# Side-chain replacements in a minibinder against a Novosphingobium chemotaxis protein

The target is a chemotaxis protein from Novosphingobium colocasiae, possibly a single domain of it.

Target sequence: MSDVQHALLEAITALNTAQMQANEVLRAHESSINNGVEVSKAILDITNTLSDQYMILASRVQAYSVLTATMLAHIAKHDPDPRGTLGNILAQAEGIQERAIKEADISGPTDERLRQEMNELVLAAEEVLGILE

Starting minibinder: MSLKEIKQILLQIMILLLEKIKEPVKEQEKIVEENEGGLMDIFNKRMLKRMKRFLKDLEELIESIKGDSDEEFKEFLRKNFGI

Here is the predicted structure of the unmutated complex.
Amino acid sequence: MSDVQHALLEAITALNTAQMQANEVLRAHESSINNGVEVSKAILDITNTLSDQYMILASRVQAYSVLTATMLAHIAKHDPDPRGTLGNILAQAEGIQERAIKEADISGPTDERLRQEMNELVLAAEEVLGILE
Amino acid sequence: MSLKEIKQILLQIMILLLEKIKEPVKEQEKIVEENEGGLMDIFNKRMLKRMKRFLKDLEELIESIKGDSDEEFKEFLRKNFGI
């Protein structure tokens, strides 16, 4: 076997090794891209789910607000001082909330939002009462 | 998964959620305009107000988390997610 034949075999071996290394890099690149696509799909799925759940809850709050304000207005309509009766109902509801906070021994941001929602419901009931009168 | 990776994923979700909710807000604005003076007017306006408040609170939370140090974000996770 001549020195030329040995040099050619070494060159062919080196080229085959370089091609196998290039194929390994390409496979790693494809795997990395596929993982990025799967993460992006998961993020979009989570986001769509959160958006849908928010809209369901927003629609429930709307339905409860309409029904509750209408019921409060009908209850108050039959009293000599309807707006005074709404104020008393709000004060009682705030008292119940305050007792629940003390029993749980926890106060947080949701407590202020709950007070705001109760007051907004009474304001809505006052507006409905004006329509009914 | 590192703390920084969790933070970036959470921010991506919240930013995308913010953008997703903008279309329902536009639809609700249209409902308010088309039904102004009707029986549902006060309730439609209150729903729009709540939706805009949610967007504002989400924007403020996103900016707060972006400005957090690693220790502040760690406390945020502990307080809100029990991690």

Every structure and binding outcome here comes from computational models of the complex, not from measurement.

## Trial 1: M to R at position 47

Replacing M with R at position 47, in the binder's second helix, is predicted to be beneficial. M47 packs against target A58 and Q62, while R47 keeps only Q62. Nearby, binder R50 trades a salt bridge to target E117 for a hydrogen bond to Q62. A long polar side chain may suit this partly polar surface, though the contacts alone do not explain the gain. R47 enters the working design.

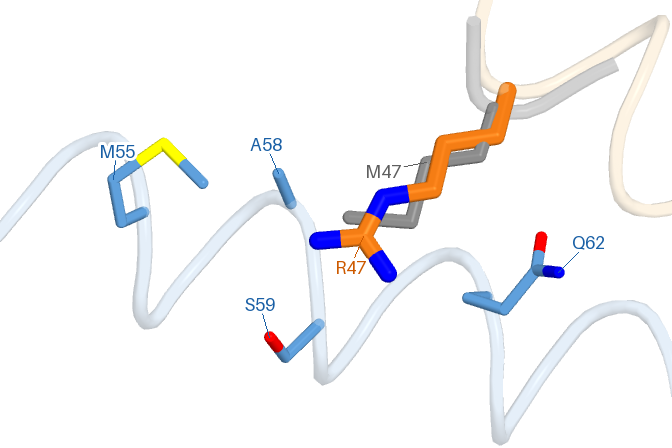
M to R at position 47 near target A58 and Q62, with the old side chain gray, the new one orange and target residues blue. These views use one predicted model apiece and draw its polar contacts as dashes; only those that persist from model to model count as bonds in the text.

## Trial 2: R to S at position 47

With S in place of R at position 47, predicted binding is reduced. Serine hydrogen-bonds to target Q62, as binder N44 now does, but R47's packing and R50's hydrogen bond to that residue disappear. Serine is probably too small to cover this surface. R47 stays.

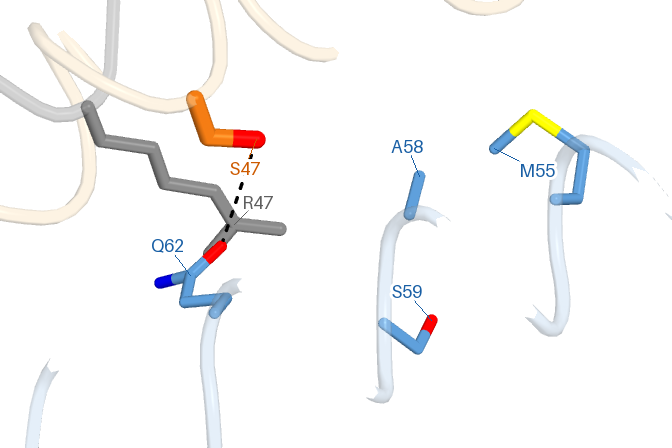
R to S at position 47, beside target A58, S59 and Q62.

## Trial 3: I to K at position 13, D to E at position 57

Changing I to K at position 13 and D to E at position 57 makes predicted affinity far lower. No reliable binding arrangement emerges. In the working design, I13 on the first helix rests against target I43 and I46, and D57 on the second forms a salt bridge with target R113. Placing a charge against two isoleucines is a plausible cause, but the replacements are not separated. Both are dropped.

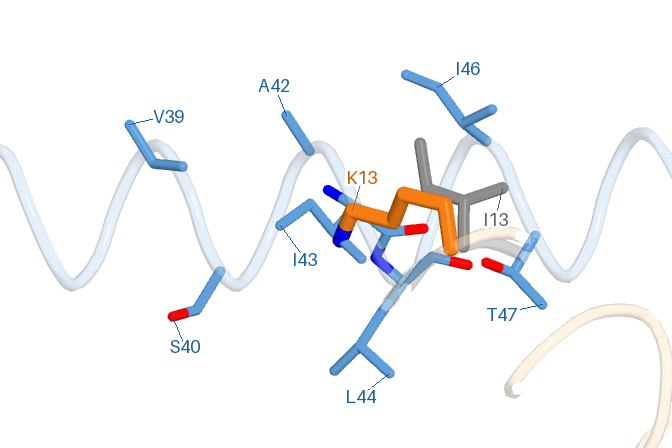
I to K at position 13, overlaid on the earlier design's pose near target I43 and I46.

## Trial 4: P to M at position 24, D to E at position 57

The variant with P to M at position 24 and D to E at position 57 is inferior by the score. In the first helix, M24 extends proline's contact with target M55 to S51 and Y54, while E57 preserves the bridge to target R113. However, binder I21 loses target S51, and binder M51 loses target M55. Methionine may simply take over its neighbors' contacts. Neither replacement is kept.

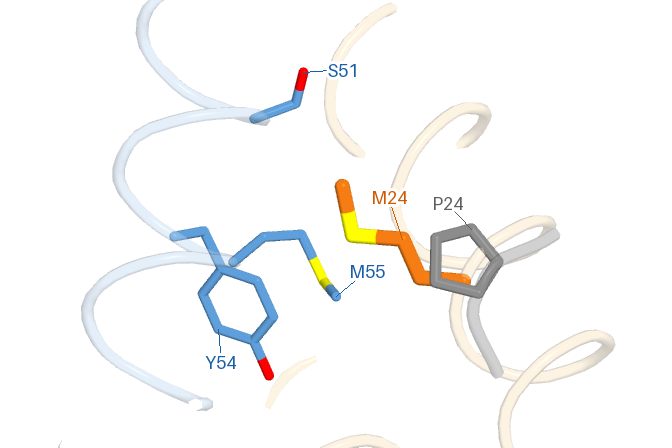
P to M at position 24, with target S51, Y54 and M55.

## Trial 5: I to W at position 21, F to V at position 43

Together, I to W at position 21 and F to V at position 43 are predicted to be strongly deleterious. The model cannot place this binder with confidence. Beforehand, I21 lies against target S51 and Y54, and F43 on the second helix spans target S65, V66, A69, A124 and V128. Tryptophan could crowd the first site, and valine could underfill the second. The working design is unchanged.

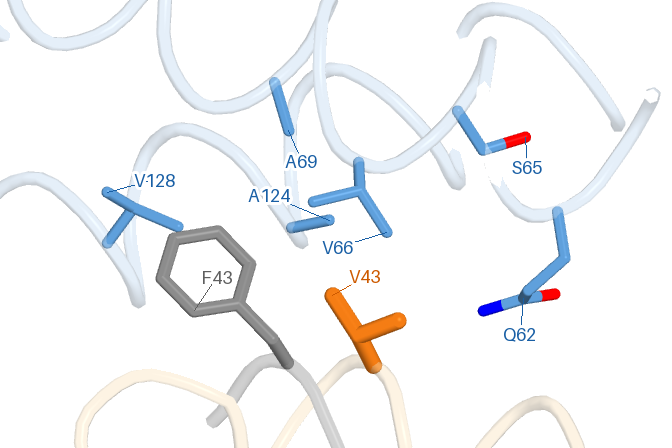
F to V at position 43, among target S65, V66, A69, A124 and V128.

## Trial 6: F to L at position 54, D to E at position 57

Predicted binding is sharply reduced by F to L at position 54 with D to E at position 57. The complex becomes too uncertain to read new contacts. Leucine removes the ring that F54, on the second helix, sets against target Y54, and glutamate lengthens the acid facing target R113. Their separate effects are unknown, and both are discarded.

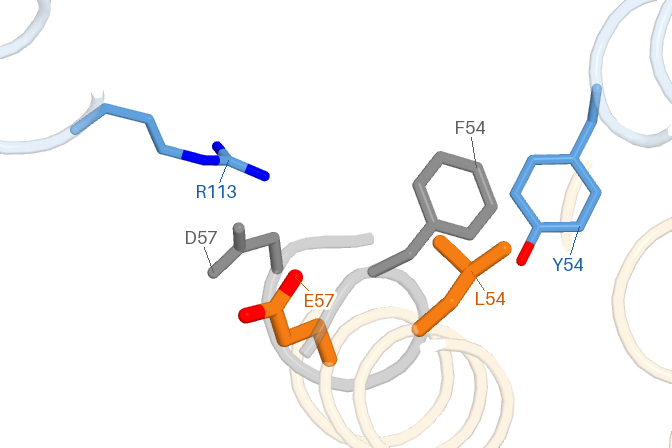
F to L at position 54 and D to E at position 57, with target Y54 and R113.

## Trial 7: L to A at position 17, N to H at position 44

Pairing L to A at position 17 with N to H at position 44 gives much lower predicted affinity. There is no dependable model of the bound state. L17 on the first helix normally packs against target L50 and S51, whereas N44 on the second only grazes target Q62. Lost hydrophobic bulk at position 17 is a reasonable suspect, though untested alone. Neither replacement carries forward.

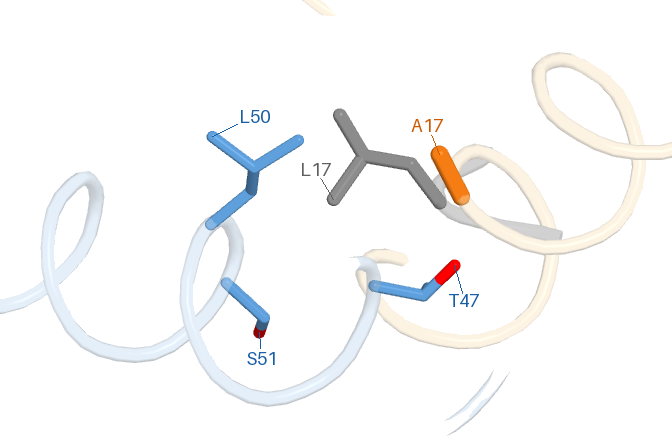
L to A at position 17, facing target T47, L50 and S51.

## Trial 8: F to I at position 43

On its own, F to I at position 43 is far inferior by the score. The binder's placement is no longer reliable. Isoleucine is still hydrophobic, but it is shorter and branches near the backbone, so it probably cannot stretch from target V66 and A69 to A124 and V128 as the ring does. F43 stays.

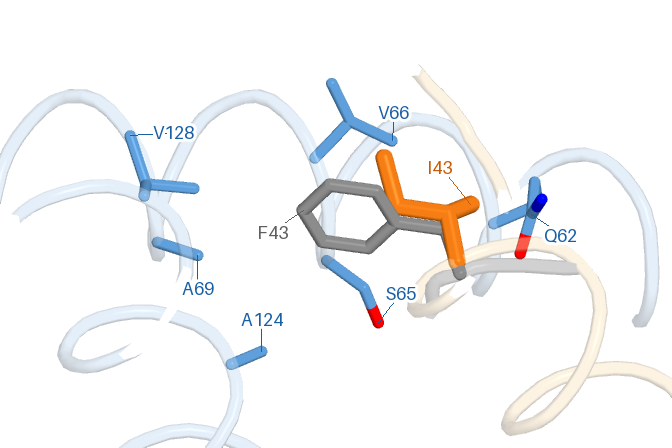
F to I at position 43, overlaid on the earlier design's pose near target V66, A69, A124 and V128.

## Trial 9: P to H at position 24, K to E at position 56

Predicted binding is improved by P to H at position 24 with K to E at position 56. H24 keeps proline's contact with target M55 and adds a hydrogen bond to target S51. Position 56 has no consistent target contact either way. Binder R47 gains packing against target A58 and a hydrogen bond to S59, and N44 takes over from R50 in bonding to target Q62. Histidine's combination of packing and polarity plausibly helps, although E56 may also contribute. Both join the working design.

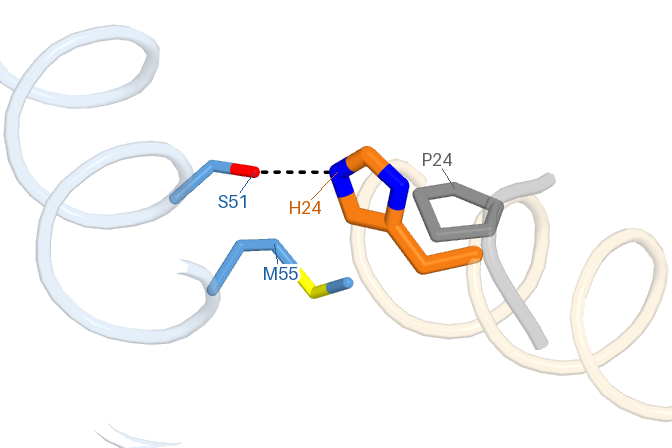
P to H at position 24 near target S51 and M55, with the old binder overlaid on the new pose.

## Trial 10: H to N at position 24, D to E at position 57

With H to N at position 24 and D to E at position 57, predicted affinity is far lower. No trustworthy complex is obtained. Asparagine can hydrogen-bond, but may not reproduce histidine's reach to target S51 and its packing against M55. The longer acid opposite target R113 could also matter. H24 and D57 remain.

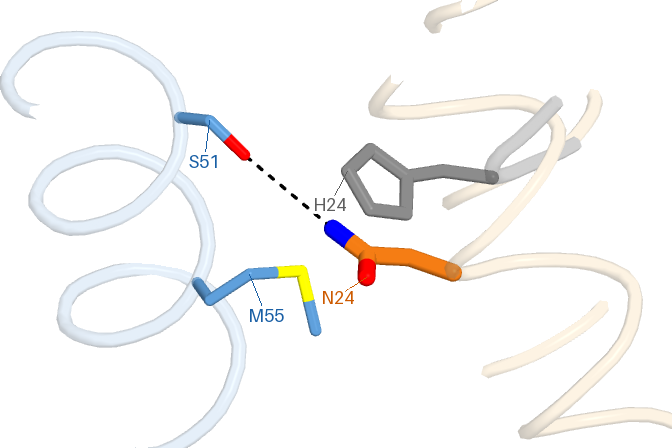
H to N at position 24, next to target S51 and M55.

## Trial 11: L to F at position 58

Replacing L with F at position 58 is predicted to be deleterious. Neither side chain at this second-helix position touches the target consistently. Binder R46 picks up target A124 as F43 loses it, and gives up a salt bridge to target E117. The effect seems indirect, perhaps through altered packing within the binder. L58 is retained.

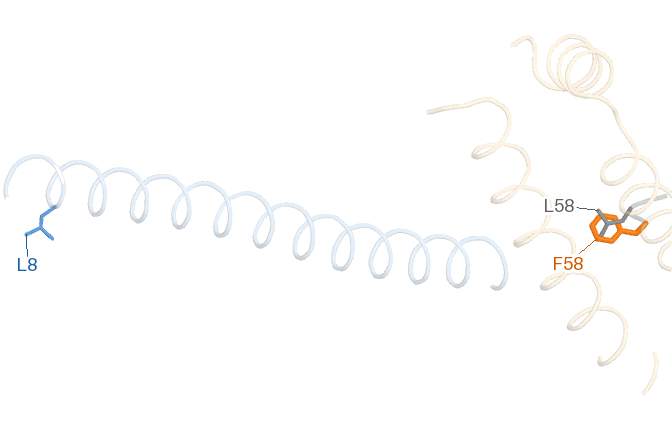
L to F at position 58, shown with target L8.

## Trial 12: F to L at position 43, L to I at position 58

The combination of F to L at position 43 and L to I at position 58 is far inferior by the score. L43 keeps target V66 and makes a backbone hydrogen bond to Q62, but loses S65, A69, A124 and V128. I58 stays clear of the target, and binder R46 loses its bridge to target E120. The shrunken footprint fits a need for the ring, though I58 may share responsibility. Both are dropped.

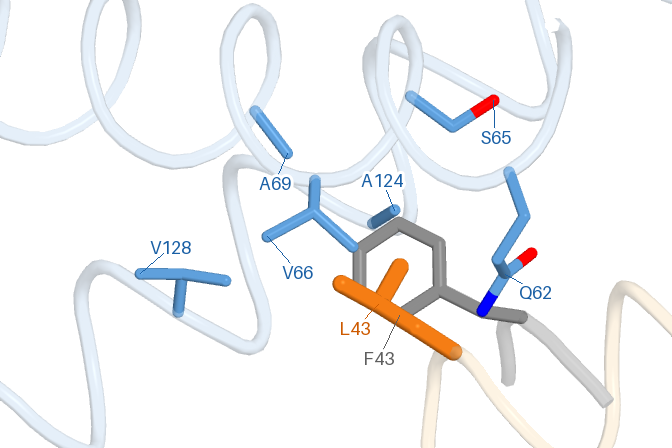
F to L at position 43, among target Q62, S65, V66, A69, A124 and V128.

## Trial 13: F to V at position 43

Made alone, F to V at position 43 greatly reduces predicted binding. Valine reaches only target Q62 and V66, and its binder neighbors suffer too: M40 loses target V66 and I42 loses target A124. Together with the isoleucine result, this suggests that the site needs size and shape as well as hydrophobicity. The working design keeps F43.

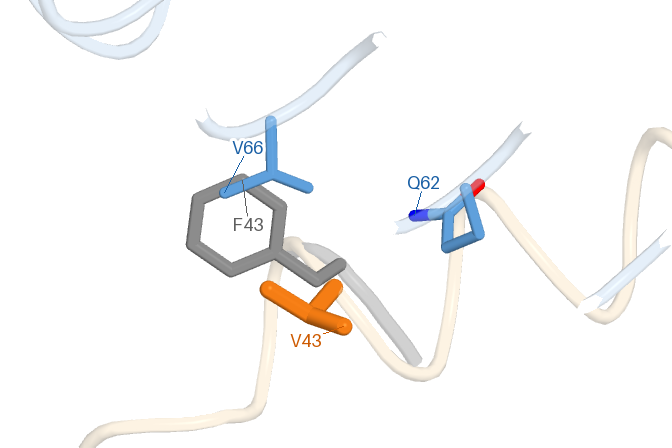
F to V at position 43 near target Q62 and V66, with the old binder overlaid on the new pose.

## Trial 14: L to A at position 39, D to E at position 57

Predicted affinity is lower after L to A at position 39 and D to E at position 57. Near the start of the second helix, alanine gives up leucine's contact with target I131, and binder F43 loses target A124. E57 still pairs with target R113. The missing hydrophobic packing is a likely contributor, but a cost from E57 cannot be excluded. Neither is adopted.

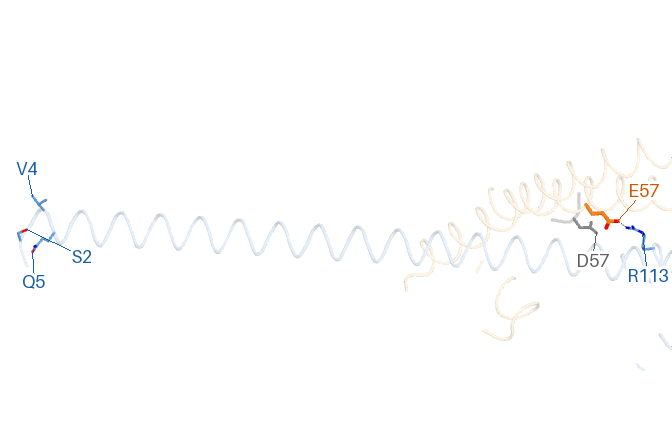
D to E at position 57, with target R113.

## Trial 15: L to I at position 17, K to R at position 20

L to I at position 17 and K to R at position 20 are jointly predicted to be highly deleterious. The docking arrangement becomes uncertain. In the working design, L17 meets target L50 and S51, while K20, a helical turn away, lies along target T47, N48 and S51 and hydrogen-bonds to N48. Both replacements preserve chemical class, so this stretch may be sensitive to shape. L17 and K20 stay.

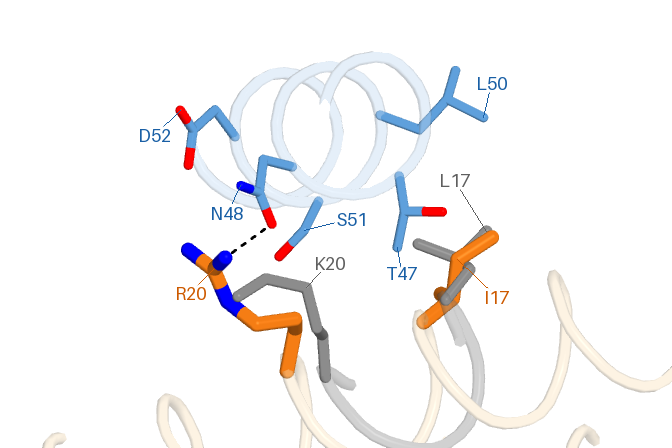
L to I at position 17 and K to R at position 20, with target T47, N48, L50 and S51.

## Trial 16: L to F at position 17, F to N at position 54

Introducing L to F at position 17 and F to N at position 54 reduces predicted binding. F17 retains target L50 and S51 and also reaches target Y54, which binder N54 both touches and hydrogen-bonds to. Binder M51 loses target M55. The new contacts may not repay the loss of the ring at position 54, but they offer no clear explanation. Both replacements are set aside.

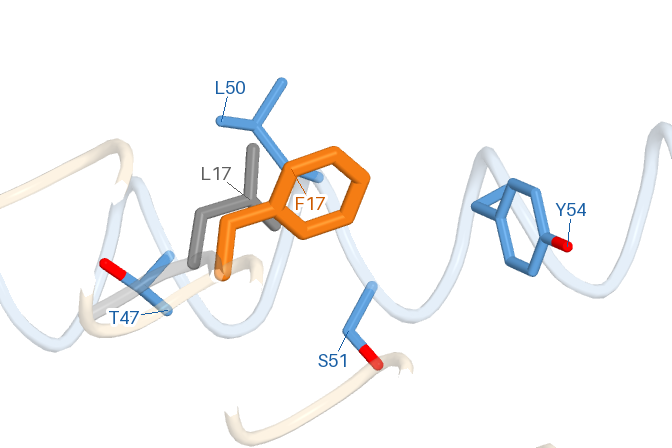
L to F at position 17, near target L50, S51 and Y54.

## Trial 17: E to P at position 36, L to I at position 39

The variant carrying E to P at position 36 and L to I at position 39 is superior by the score. Position 36, in a binder loop, has no lasting target contact before or after, and I39 packs against target I131 as leucine does. Binder I42 gains target V128, while F43 loses target A124. Binder R46 shifts its packing from target E120 to A124 and swaps a salt bridge from E117 to E127. Proline may stiffen the loop, or isoleucine may reseat the helix; the trial cannot distinguish these. Both enter the working design.

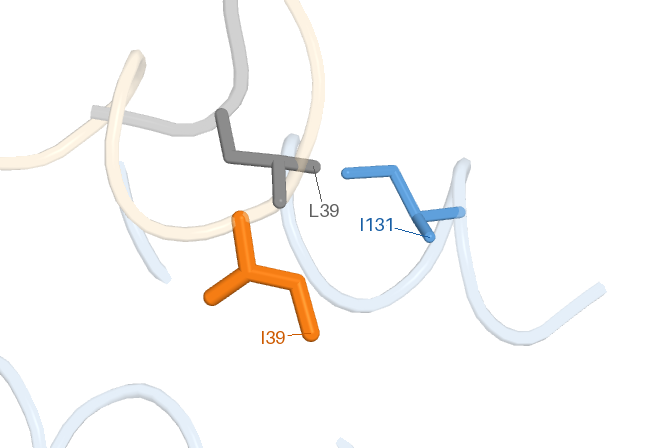
L to I at position 39, beside target I131.

## Trial 18: Q to K at position 12, R to L at position 47

Q to K at position 12 with R to L at position 47 gives lower predicted affinity. On the first helix, K12 packs against target I43, which glutamine only brushes. L47 keeps target Q62 but loses A58 and the hydrogen bond to S59, while binder R50 regains its bridge to target E117. The result is consistent with position 47 favoring length and polarity, though K12's effect is unknown. Neither is kept.

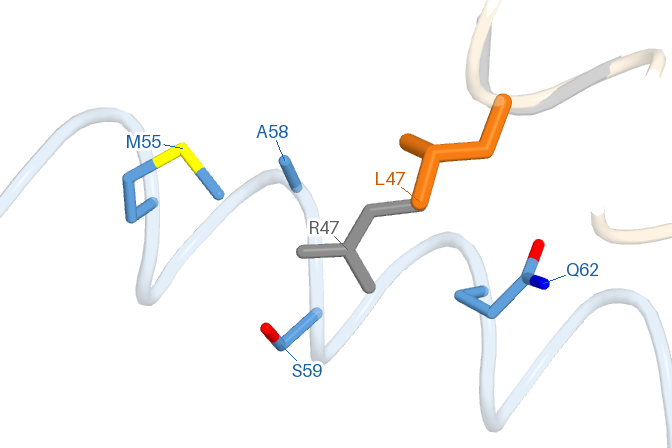
R to L at position 47, with target A58, S59 and Q62.

## Trial 19: L to I at position 16, K to H at position 20

Making L to I at position 16 and K to H at position 20 is predicted to be deleterious. I16 still packs against target T47, and H20 preserves the hydrogen bond to target N48 while adding contact with S51. With these interactions intact, the contacts do not account for the decline. The working design keeps L16 and K20.

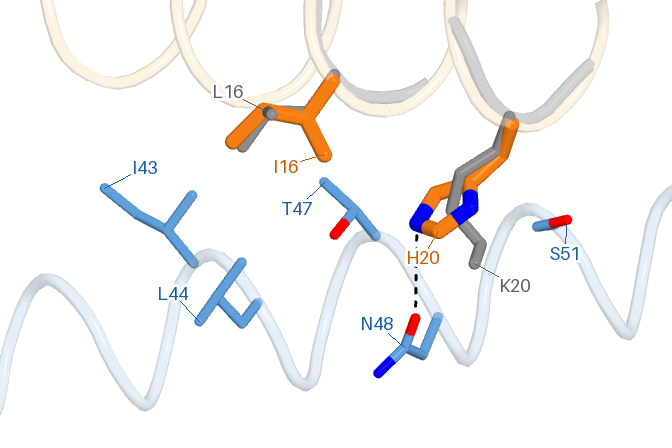
L to I at position 16 and K to H at position 20, near target T47, N48 and S51.

## The resulting design

The best design is the one from trial 17. It carries P to H at position 24, E to P at position 36, L to I at position 39, M to R at position 47 and K to E at position 56. Its predicted binding is greatly improved over the start, and its interface is modelled with confidence.

Final sequence: MSLKEIKQILLQIMILLLEKIKEHVKEQEKIVEENPGGIMDIFNKRRLKRMKRFLEDLEELIESIKGDSDEEFKEFLRKNFGI

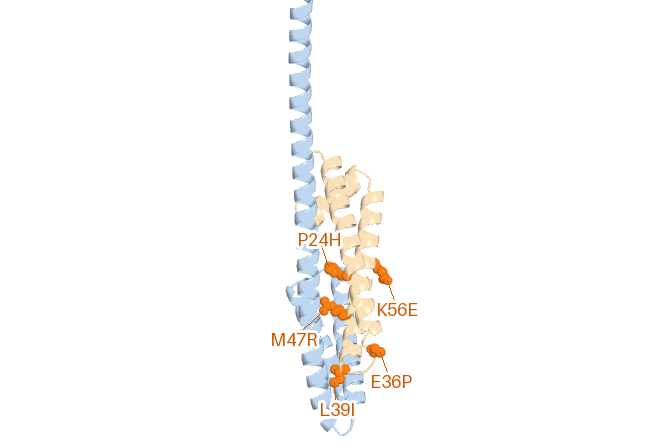
The whole final complex, with the target pale blue, the binder pale orange and side chains that differ from the start as orange spheres.

## What this target wants from a binder

The predictions favor two helices that present hydrophobic side chains alongside polar partners. The clearest preference is for binder F43, whose ring spans target S65, V66, A69 and V128. Binder I39, M40 and I42 extend that packing across target I131, V66 and A124. On the first helix, I13, L16, L17 and I21 follow the target surface from I43 to Y54, where binder M51 and F54 also pack.

Among polar positions, the models favor a long R47 beside target S59 and Q62, H24 between target S51 and M55, and K20 bonding to target N48. Binder R46 and K49 complement target E120, R46 also reaches E127, and binder D57 pairs with target R113. Apart from positions 43 and 47, these interface preferences rest on paired replacements or modelled contacts alone.

The predictions argue against smaller aliphatic residues at binder position 43, serine at 47 and phenylalanine at 58. More tentatively, they disfavor a charge at 13, alanine at 17 or 39, and loss of the ring at 54. Every variant with E57 fares worse, although it is never tested alone. Neither a conservative replacement nor an added contact guarantees better predicted binding to this target.